The target is an HxlR-family DNA-binding transcriptional regulator from Methanolobus.

Target sequence: MMKSLIDVVFMSEKRKDVLLLLQDGTKEMKVILETLNTTRQALLPQIRILEEHHLVTDSDDTYELTTIGKLIVNDMVSVLSILNVFDVDVDYWGTRNLDFIPSHLLRR

Starting antibody Fv, numbered sequentially along each chain: VH: QVQLQESGPELVKPGASVKISCKASGYTFTDYYMSWVKQSNGKSLEWIGIIDPKNGQTNYNQKFKGKATLTVDQASSTAYMQLNSLTSEDSAVYYCVREDVNLVALDYWGQGTTLTVSS VL: DIVLTQSPSSIYASLGERVTLTCKASQDINRYLNWFQQKPGKSPKTLIYRASKLFDGVPSRFSGGGSGQDYSLTISSLEFEDIGIYYCLQILEDPLTFGGGTRLEIK

Backbone model:
Amino acid sequence: MMKSLIDVVFMSEKRKDVLLLLQDGTKEMKVILETLNTTRQALLPQIRILEEHHLVTDSDDTYELTTIGKLIVNDMVSVLSILNVFDVDVDYWGTRNLDFIPSHLLRR
Amino acid sequence: QVQLQESGPELVKPGASVKISCKASGYTFTDYYMSWVKQSNGKSLEWIGIIDPKNGQTNYNQKFKGKATLTVDQASSTAYMQLNSLTSEDSAVYYCVREDVNLVALDYWGQGTTLTVSS
Amino acid sequence: DIVLTQSPSSIYASLGERVTLTCKASQDINRYLNWFQQKPGKSPKTLIYRASKLFDGVPSRFSGGGSGQDYSLTISSLEFEDIGIYYCLQILEDPLTFGGGTRLEIK
Repeated sequence: MMKSLIDVVFMSEKRKDVLLLLQDGTKEMKVILETLNTTRQALLPQIRILEEHHLVTDSDDTYELTTIGKLIVNDMVSVLSILNVFDVDVDYWGTRNLDFIPSHLLRR
Repeated sequence: QVQLQESGPELVKPGASVKISCKASGYTFTDYYMSWVKQSNGKSLEWIGIIDPKNGQTNYNQKFKGKATLTVDQASSTAYMQLNSLTSEDSAVYYCVREDVNLVALDYWGQGTTLTVSS
Repeated sequence: DIVLTQSPSSIYASLGERVTLTCKASQDINRYLNWFQQKPGKSPKTLIYRASKLFDGVPSRFSGGGSGQDYSLTISSLEFEDIGIYYCLQILEDPLTFGGGTRLEIK
């Protein structure tokens, strides 16, 4: 399967959630399943895709972000924060002068 | 040490039901999943399904939906499999097997329960 | 369903010989493969997880390898107690599926 990195990172809620969870360090499979409230059969195919694209790796029966994974996730958090602000009411924000947005809404 | 003790052999008539038990010891029962496996003719292996003893959630092989029902009793550290509407094709050895969630592996097998469905 | 094809179906080998068994998956299973041994009249005993990692207590003469669709189990020096049937199992996707087994016997 030849997925682009945009598809890998943004087109699956489960892959996005795994990437965000691993942001703060290594996790065991049990921790990942419990935190994401999911099952092995739902999760492992997504882990496979993340490993196939070199965003996640396993070592000593734990999972962690690769160097590339860390770089992508750091920027992904910023994009998701902006998207969440504007998703509240895209028509309202899209018709406003964006020279002035209160900085606390931008989550810096 | 880790032990899975299954109930004894069963001889039943076609159309009956049977409930096989799997008593776990030597580990924290709710920390591991439990799968069930059918072995036919001493060789052919089929996965029946899995249960998470912590919350009772199951996932079944489609082939065994309606045939098998998996449950647990946390208080007794025992897993159960009920097989319904038995036919001669259900005659087999049935194993409970523990899944280590972190290793993603079936690590310890019960001794097997021989089921014979006789016409 | 993911199909696992084991070969050969039987191996006849001498004590001390190096023995290799293969397991081919119908699709990439990302090393989520177990190997287990079933001795005559006994329940299975798991040897290998994640394609290459040995369970505690498994003799070091056993090793596993492979990736993608192609996996192998090697016994570096065959011993008499190694007689039995060896199965591979994929645990990437439900339903979990097993290979047909390889019977190992001493010449």

All structures and binding changes here are computational predictions, not laboratory measurements.

## Mutant 1

Light-chain Asp28 to Gln, Tyr49 to Asp and Arg50 to Asn are expected to reduce affinity sharply against the incumbent, here the starting design. No reliable pose emerges. Arg50's salt bridges to target Glu51 and Asp58 become impossible, and an acid replaces the hydrogen-bond partner of target Asp61. This probably outweighs removing Asp28's charge near target Glu52.

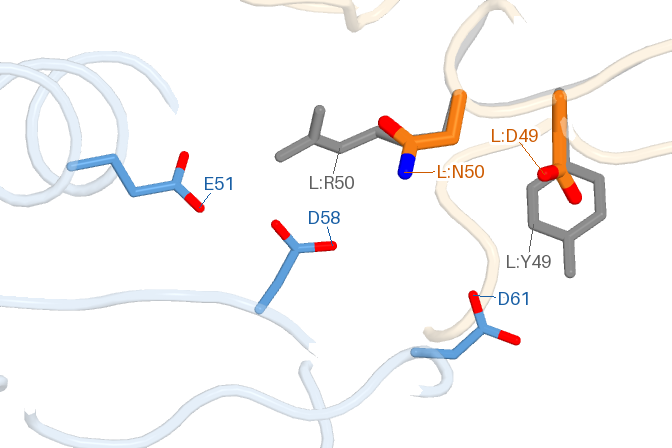
Light-chain Arg50 to Asn and Tyr49 to Asp are overlaid on the incumbent pose near target Glu51, Asp58 and Asp61, with old side chains gray, new ones orange and target residues blue. Dashes in these pictures mark polar contacts in a single prediction; only those that persist from model to model count as bonds in the text.

## Mutant 2

For light-chain Tyr49 to Phe, Lys53 to Pro and Ile91 to Pro, the predicted effect is strongly negative. The pose is uncertain, but Phe lacks the hydroxyl for bonding to target Asp61, and Pro cannot reproduce Lys53's salt bridges to target Asp58 and Asp61. Proline may also distort CDR-L3, where Ile91 rests against target Arg40.

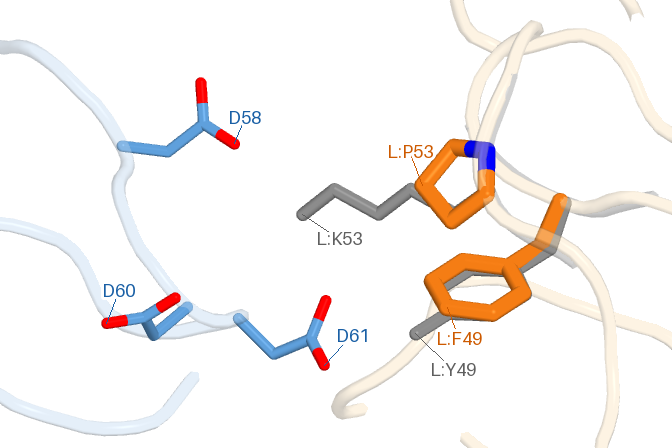
Light-chain Lys53 to Pro and Tyr49 to Phe are overlaid near target Asp58, Asp60 and Asp61.

## Mutant 3

With heavy-chain Asn59 to Asp and Val104 to Phe, plus light-chain Tyr32 to Phe, computed binding goes down. In the incumbent, Asn59 contacts target Gln41, Val104 contacts target Met29, and Tyr32 hydrogen-bonds to target Tyr63. The missing hydroxyl or added bulk at 104 could be responsible, though no dependable pose is available.

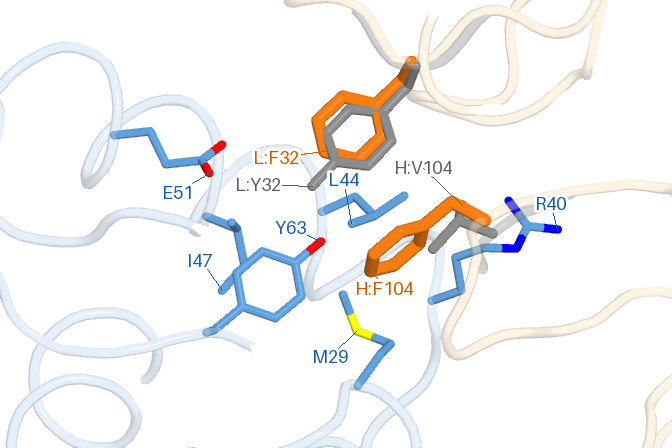
Heavy-chain Val104 to Phe and light-chain Tyr32 to Phe are overlaid near target Met29, Leu44 and Tyr63.

## Mutant 4

Heavy-chain Asn102 to Lys, with light-chain Asp94 to Lys and Leu96 to Asp, is computed to be highly unfavorable, and docking is uncertain. Asn102, in CDR-H3, hydrogen-bonds to target Glu28 and the backbone of target Met29 and Lys30, an arrangement Lys probably cannot match. Lys94 would oppose target Arg40, which Asp94 pairs with and Leu96 only grazes.

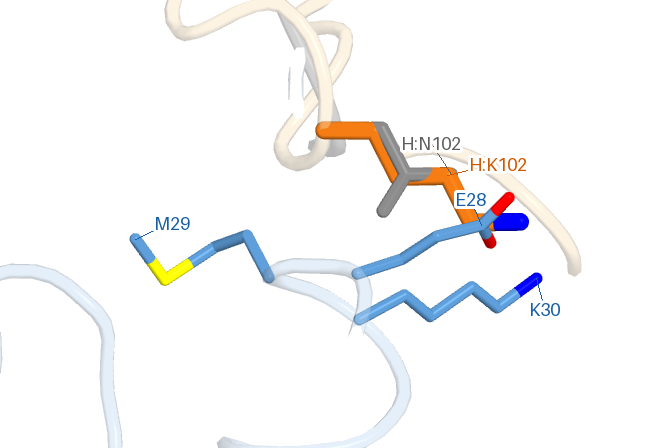
Heavy-chain Asn102 to Lys is overlaid near target Glu28, Met29 and Lys30.

## Mutant 5

Heavy-chain Ile50 to Leu, with light-chain Asn30 to Tyr and Tyr49 to Phe, is expected to reduce affinity. The new contacts are unresolved. Ile50 only brushes target Arg40, so likelier causes are replacing Asn30, which contacts target Arg48 and hydrogen-bonds to target Glu51, or again removing Tyr49's hydroxyl.

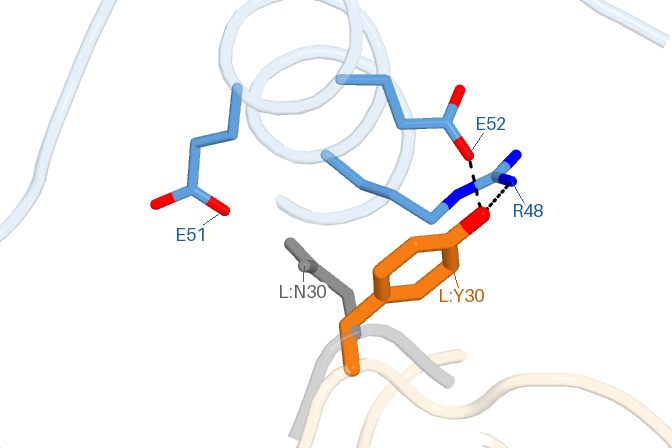
Light-chain Asn30 to Tyr is shown near target Arg48, Glu51 and Glu52.

## Mutant 6

Computed binding drops steeply with heavy-chain Glu99 to Leu and light-chain Leu92 to Tyr and Leu96 to Asp. No trustworthy pose results. Leu cannot keep Glu99's salt bridge to target Arg40, and a nearby Asp96 apparently does not compensate. Tyr may also fit poorly where Leu92 lies against target Leu44 and Arg48.

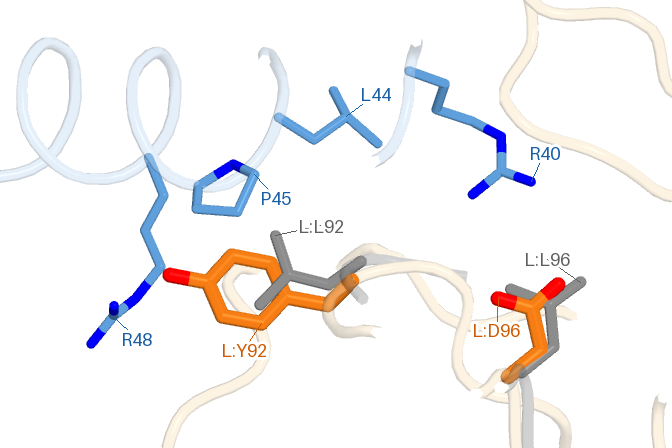
Light-chain Leu92 to Tyr and Leu96 to Asp are overlaid near target Arg40, Leu44 and Arg48.

## Mutant 7

The predicted effect of heavy-chain Glu99 to Trp and Asn102 to Ile, with light-chain Leu96 to Asp, is strongly negative. Placement on the target is unreliable. Hydrophobic side chains replace both the acid paired with target Arg40 and the amide bonded around target Glu28, plausibly leaving those polar groups unsatisfied.

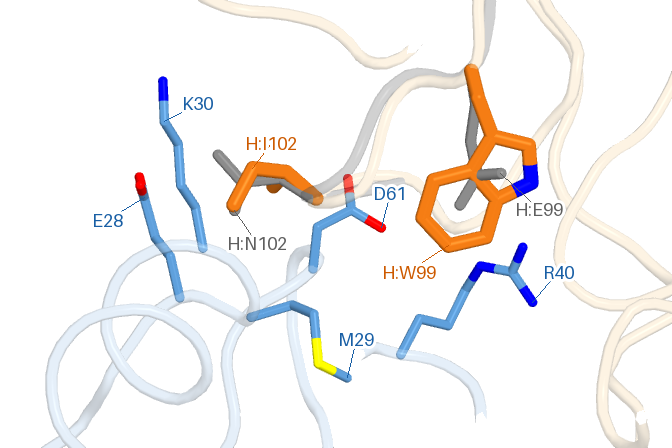
Heavy-chain Asn102 to Ile and Glu99 to Trp are overlaid near target Glu28, Lys30 and Arg40.

## Mutant 8

Heavy-chain Ile50 to Lys and Val104 to Leu, with light-chain Asp94 to Lys, are computed to be very unfavorable. The pose is again uncertain. Both lysines would sit near target Arg40, suggesting repulsion on top of Asp94's lost salt bridge. Any effect of Leu104 beside target Met29 cannot be separated out.

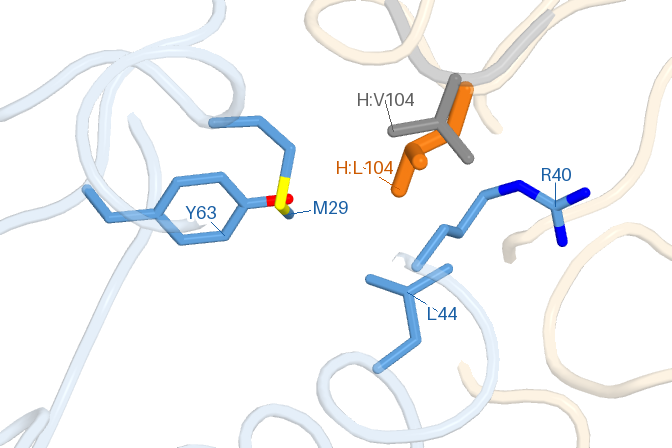
Heavy-chain Val104 to Leu is overlaid near target Met29, Arg40, Leu44 and Tyr63.

## Mutant 9

Heavy-chain Val101 to Ile and Val104 to Asn, with light-chain Asp28 to Ile, are expected to enhance affinity. Ile101 stays against target Lys30, while Asn104 trades packing on target Met29 for glancing contacts with target Met29, Arg40, Leu44 and Tyr63. Ile28 removes the like charge near target Glu52. Light-chain Tyr32 gains a hydrogen bond to target Glu51, and light-chain Arg50 packs against target Asp58. The gain may be partly indirect, and no single mutation can be credited. This becomes the incumbent.

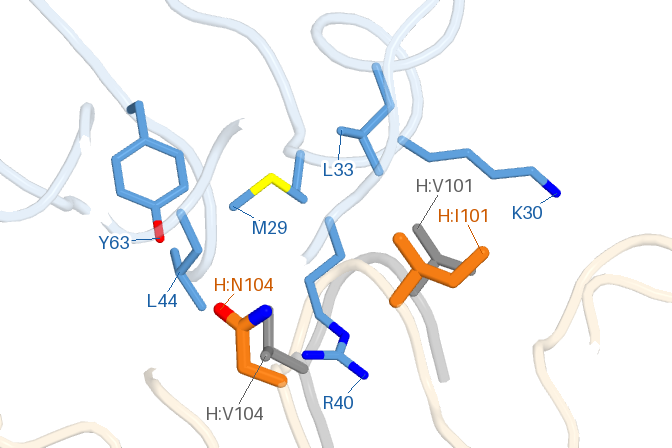
Heavy-chain Val104 to Asn and Val101 to Ile are shown near target Met29, Lys30, Arg40 and Tyr63.

## Mutant 10

With heavy-chain Lys54 to Glu and Asn102 to Asp, plus light-chain Ile29 to Val, computed binding falls sharply and the pose is unresolved. Lys54 pairs with target Glu34 but lies near target Lys30, while Ile29 has no stable contact. Asp102 keeps asparagine's shape but loses its side-chain hydrogen-bond donor and probably repels target Glu28.

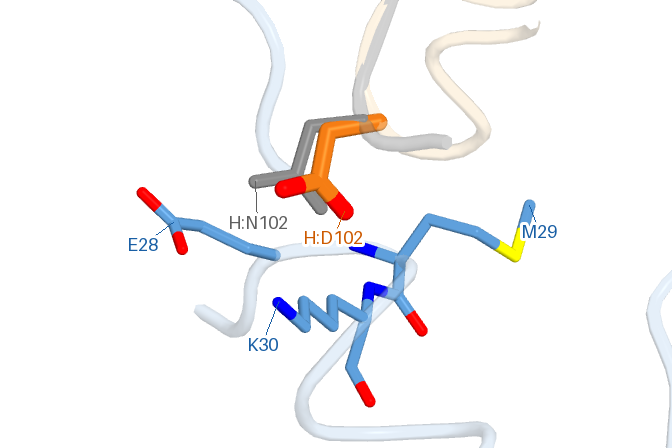
Heavy-chain Asn102 to Asp is overlaid near target Glu28, Met29 and Lys30.

## Mutant 11

For heavy-chain Lys54 to Glu, with light-chain Ser52 to Tyr and Leu92 to Met, the predicted effect is positive. Met92 gives up target Leu44 but stays against target Arg48 and adds a backbone hydrogen bond to it. Neither Glu54 nor Tyr52 makes a steady contact, so both the attraction and the repulsion at 54 disappear.

Heavy-chain Tyr33 and Ile50 now pack against target Arg40, and heavy-chain Gln57 against target Thr39. Light-chain Asn30 loses its contacts, and light-chain Tyr32 leaves target Leu44, suggesting a modest repositioning. This becomes the incumbent, and its Glu54 makes that mutation an unlikely sole cause of mutant 10's decline.

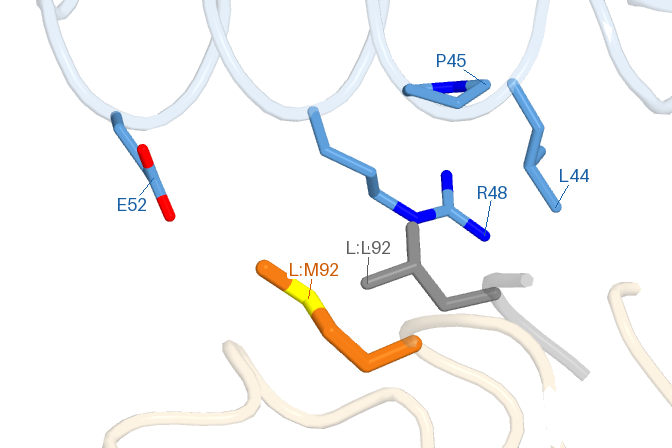
Light-chain Leu92 to Met is shown near target Leu44, Pro45 and Arg48.

## Mutant 12

Heavy-chain Tyr32 to Trp, with light-chain Tyr49 to Asn and Met92 to Asp, is expected to reduce affinity greatly. No convincing pose forms. Heavy-chain Tyr32 has no stable contact to lose, but Asn49 may be too short to reach target Asp61. Although Asp92 could attract target Arg48, it probably sacrifices methionine's packing there.

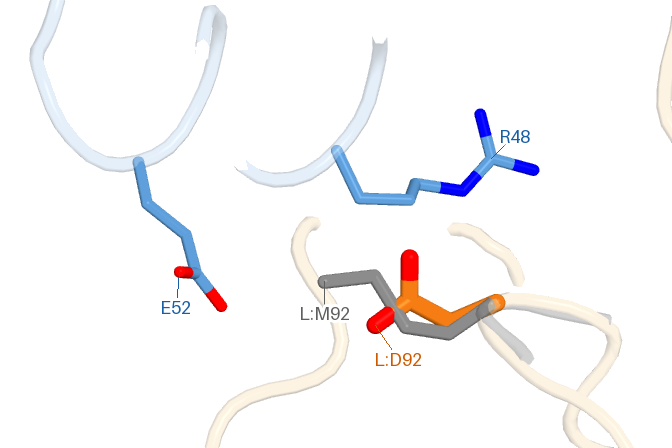
Light-chain Met92 to Asp is overlaid near target Arg48 and Glu52.

## Mutant 13

The combination of heavy-chain Asp31 to Tyr and Asn102 to Tyr with light-chain Lys53 to Tyr is computed to be highly unfavorable. Its pose is uncertain. It removes the charges that pair Asp31 with target Lys30 and Lys53 with target Asp61, and a bulky ring seems ill suited to Asn102's close hydrogen bonding.

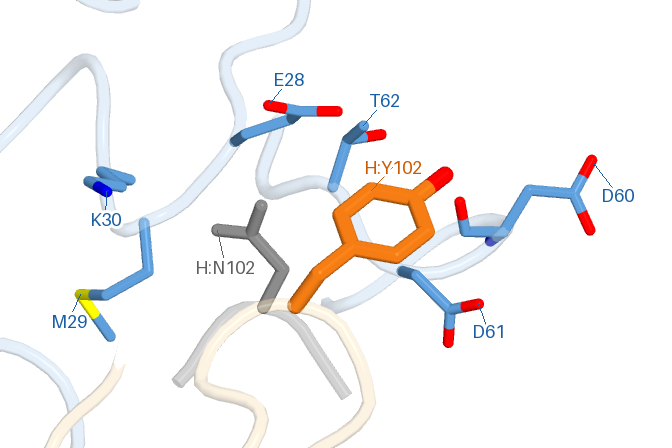
Heavy-chain Asn102 to Tyr is overlaid near target Glu28, Met29, Lys30 and Asp61.

## Mutant 14

Computed binding goes up with heavy-chain Gln57 to Asp and light-chain Ile28 to Asp and Ala51 to Ser. Asp57 only skims target Thr39, where Gln packed, and neither light-chain position has a steady contact before or after. The contacts do not explain the gain. This becomes the incumbent, restoring the original Asp28.

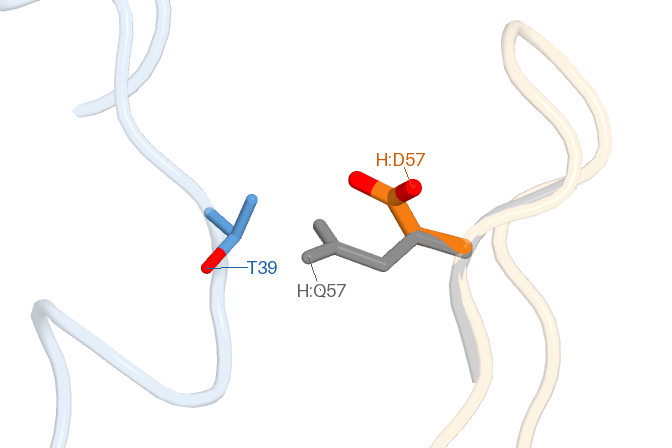
Heavy-chain Gln57 to Asp is shown near target Thr39.

## Mutant 15

Heavy-chain Asn102 to Asp, with light-chain Arg50 to Tyr and Ile91 to Val, has a strongly negative predicted effect and no reliable pose. An acid again would face target Glu28, and Arg50's salt bridge to target Asp58 is forfeited. Val91 may matter less, since Ile91's hydrogen bond to target Arg48 involves the backbone.

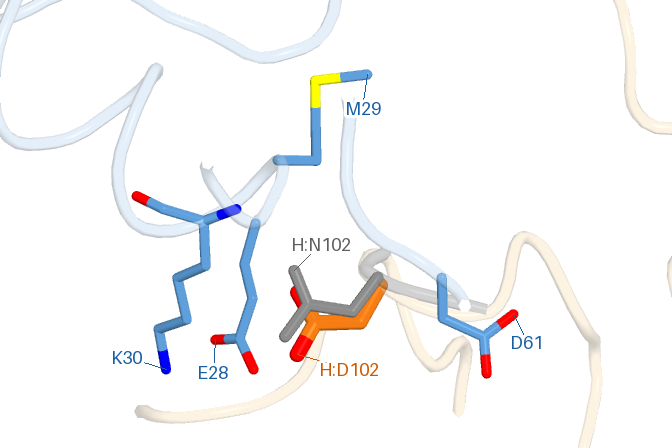
Heavy-chain Asn102 to Asp is overlaid near target Glu28, Lys30 and Asp61.

## Overall design and target preferences

Mutant 14 is the overall best, with predicted binding far above the start and a moderately confident interface.

Its sequence: VH: QVQLQESGPELVKPGASVKISCKASGYTFTDYYMSWVKQSNGKSLEWIGIIDPENGDTNYNQKFKGKATLTVDQASSTAYMQLNSLTSEDSAVYYCVREDINLNALDYWGQGTTLTVSS VL: DIVLTQSPSSIYASLGERVTLTCKASQDINRYLNWFQQKPGKSPKTLIYRSYKLFDGVPSRFSGGGSGQDYSLTISSLEFEDIGIYYCLQIMEDPLTFGGGTRLEIK

It carries heavy-chain Lys54 to Glu, Gln57 to Asp, Val101 to Ile and Val104 to Asn, and light-chain Ala51 to Ser, Ser52 to Tyr and Leu92 to Met.

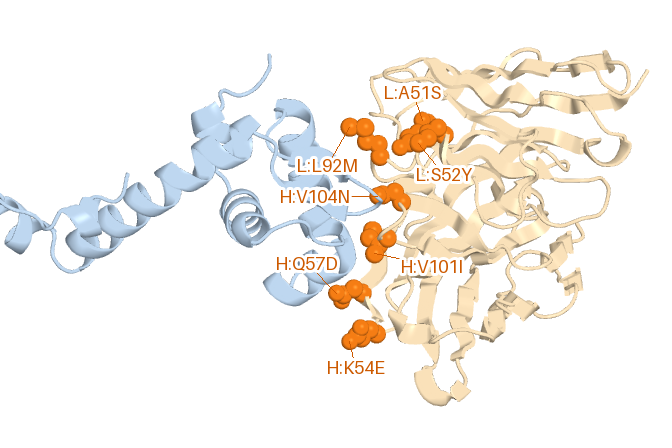
The whole complex is shown with the target pale blue, the binder pale orange and side chains differing from the start as orange spheres.

Because mutations came in groups, position-level preferences are inferences. The predictions favor a compact, neutral amide at heavy-chain 102, bonding to target Glu28 and the adjoining backbone. Every mutant replacing it fares far worse.

Around target Arg40, they favor acids at heavy-chain 99 and light-chain 94, with packing from heavy-chain Tyr33, Ile50 and Ile101. Ile101 also covers target Met29, Lys30 and Leu44. Target Asp58 and Asp61 suit basic light-chain Arg50 and Lys53, together with the hydroxyl of framework Tyr49. Target Arg48, Glu51 and Tyr63 suit hydrogen-bonding partners, supplied by light-chain Tyr32 and heavy-chain Asn104, with light-chain Met92 packed against Arg48.

The predictions disfavor lysines near target Arg40, acids facing target Glu28 or Asp61, larger hydrophobic residues at heavy-chain 104, and exchanging the central polar contacts for hydrophobic bulk.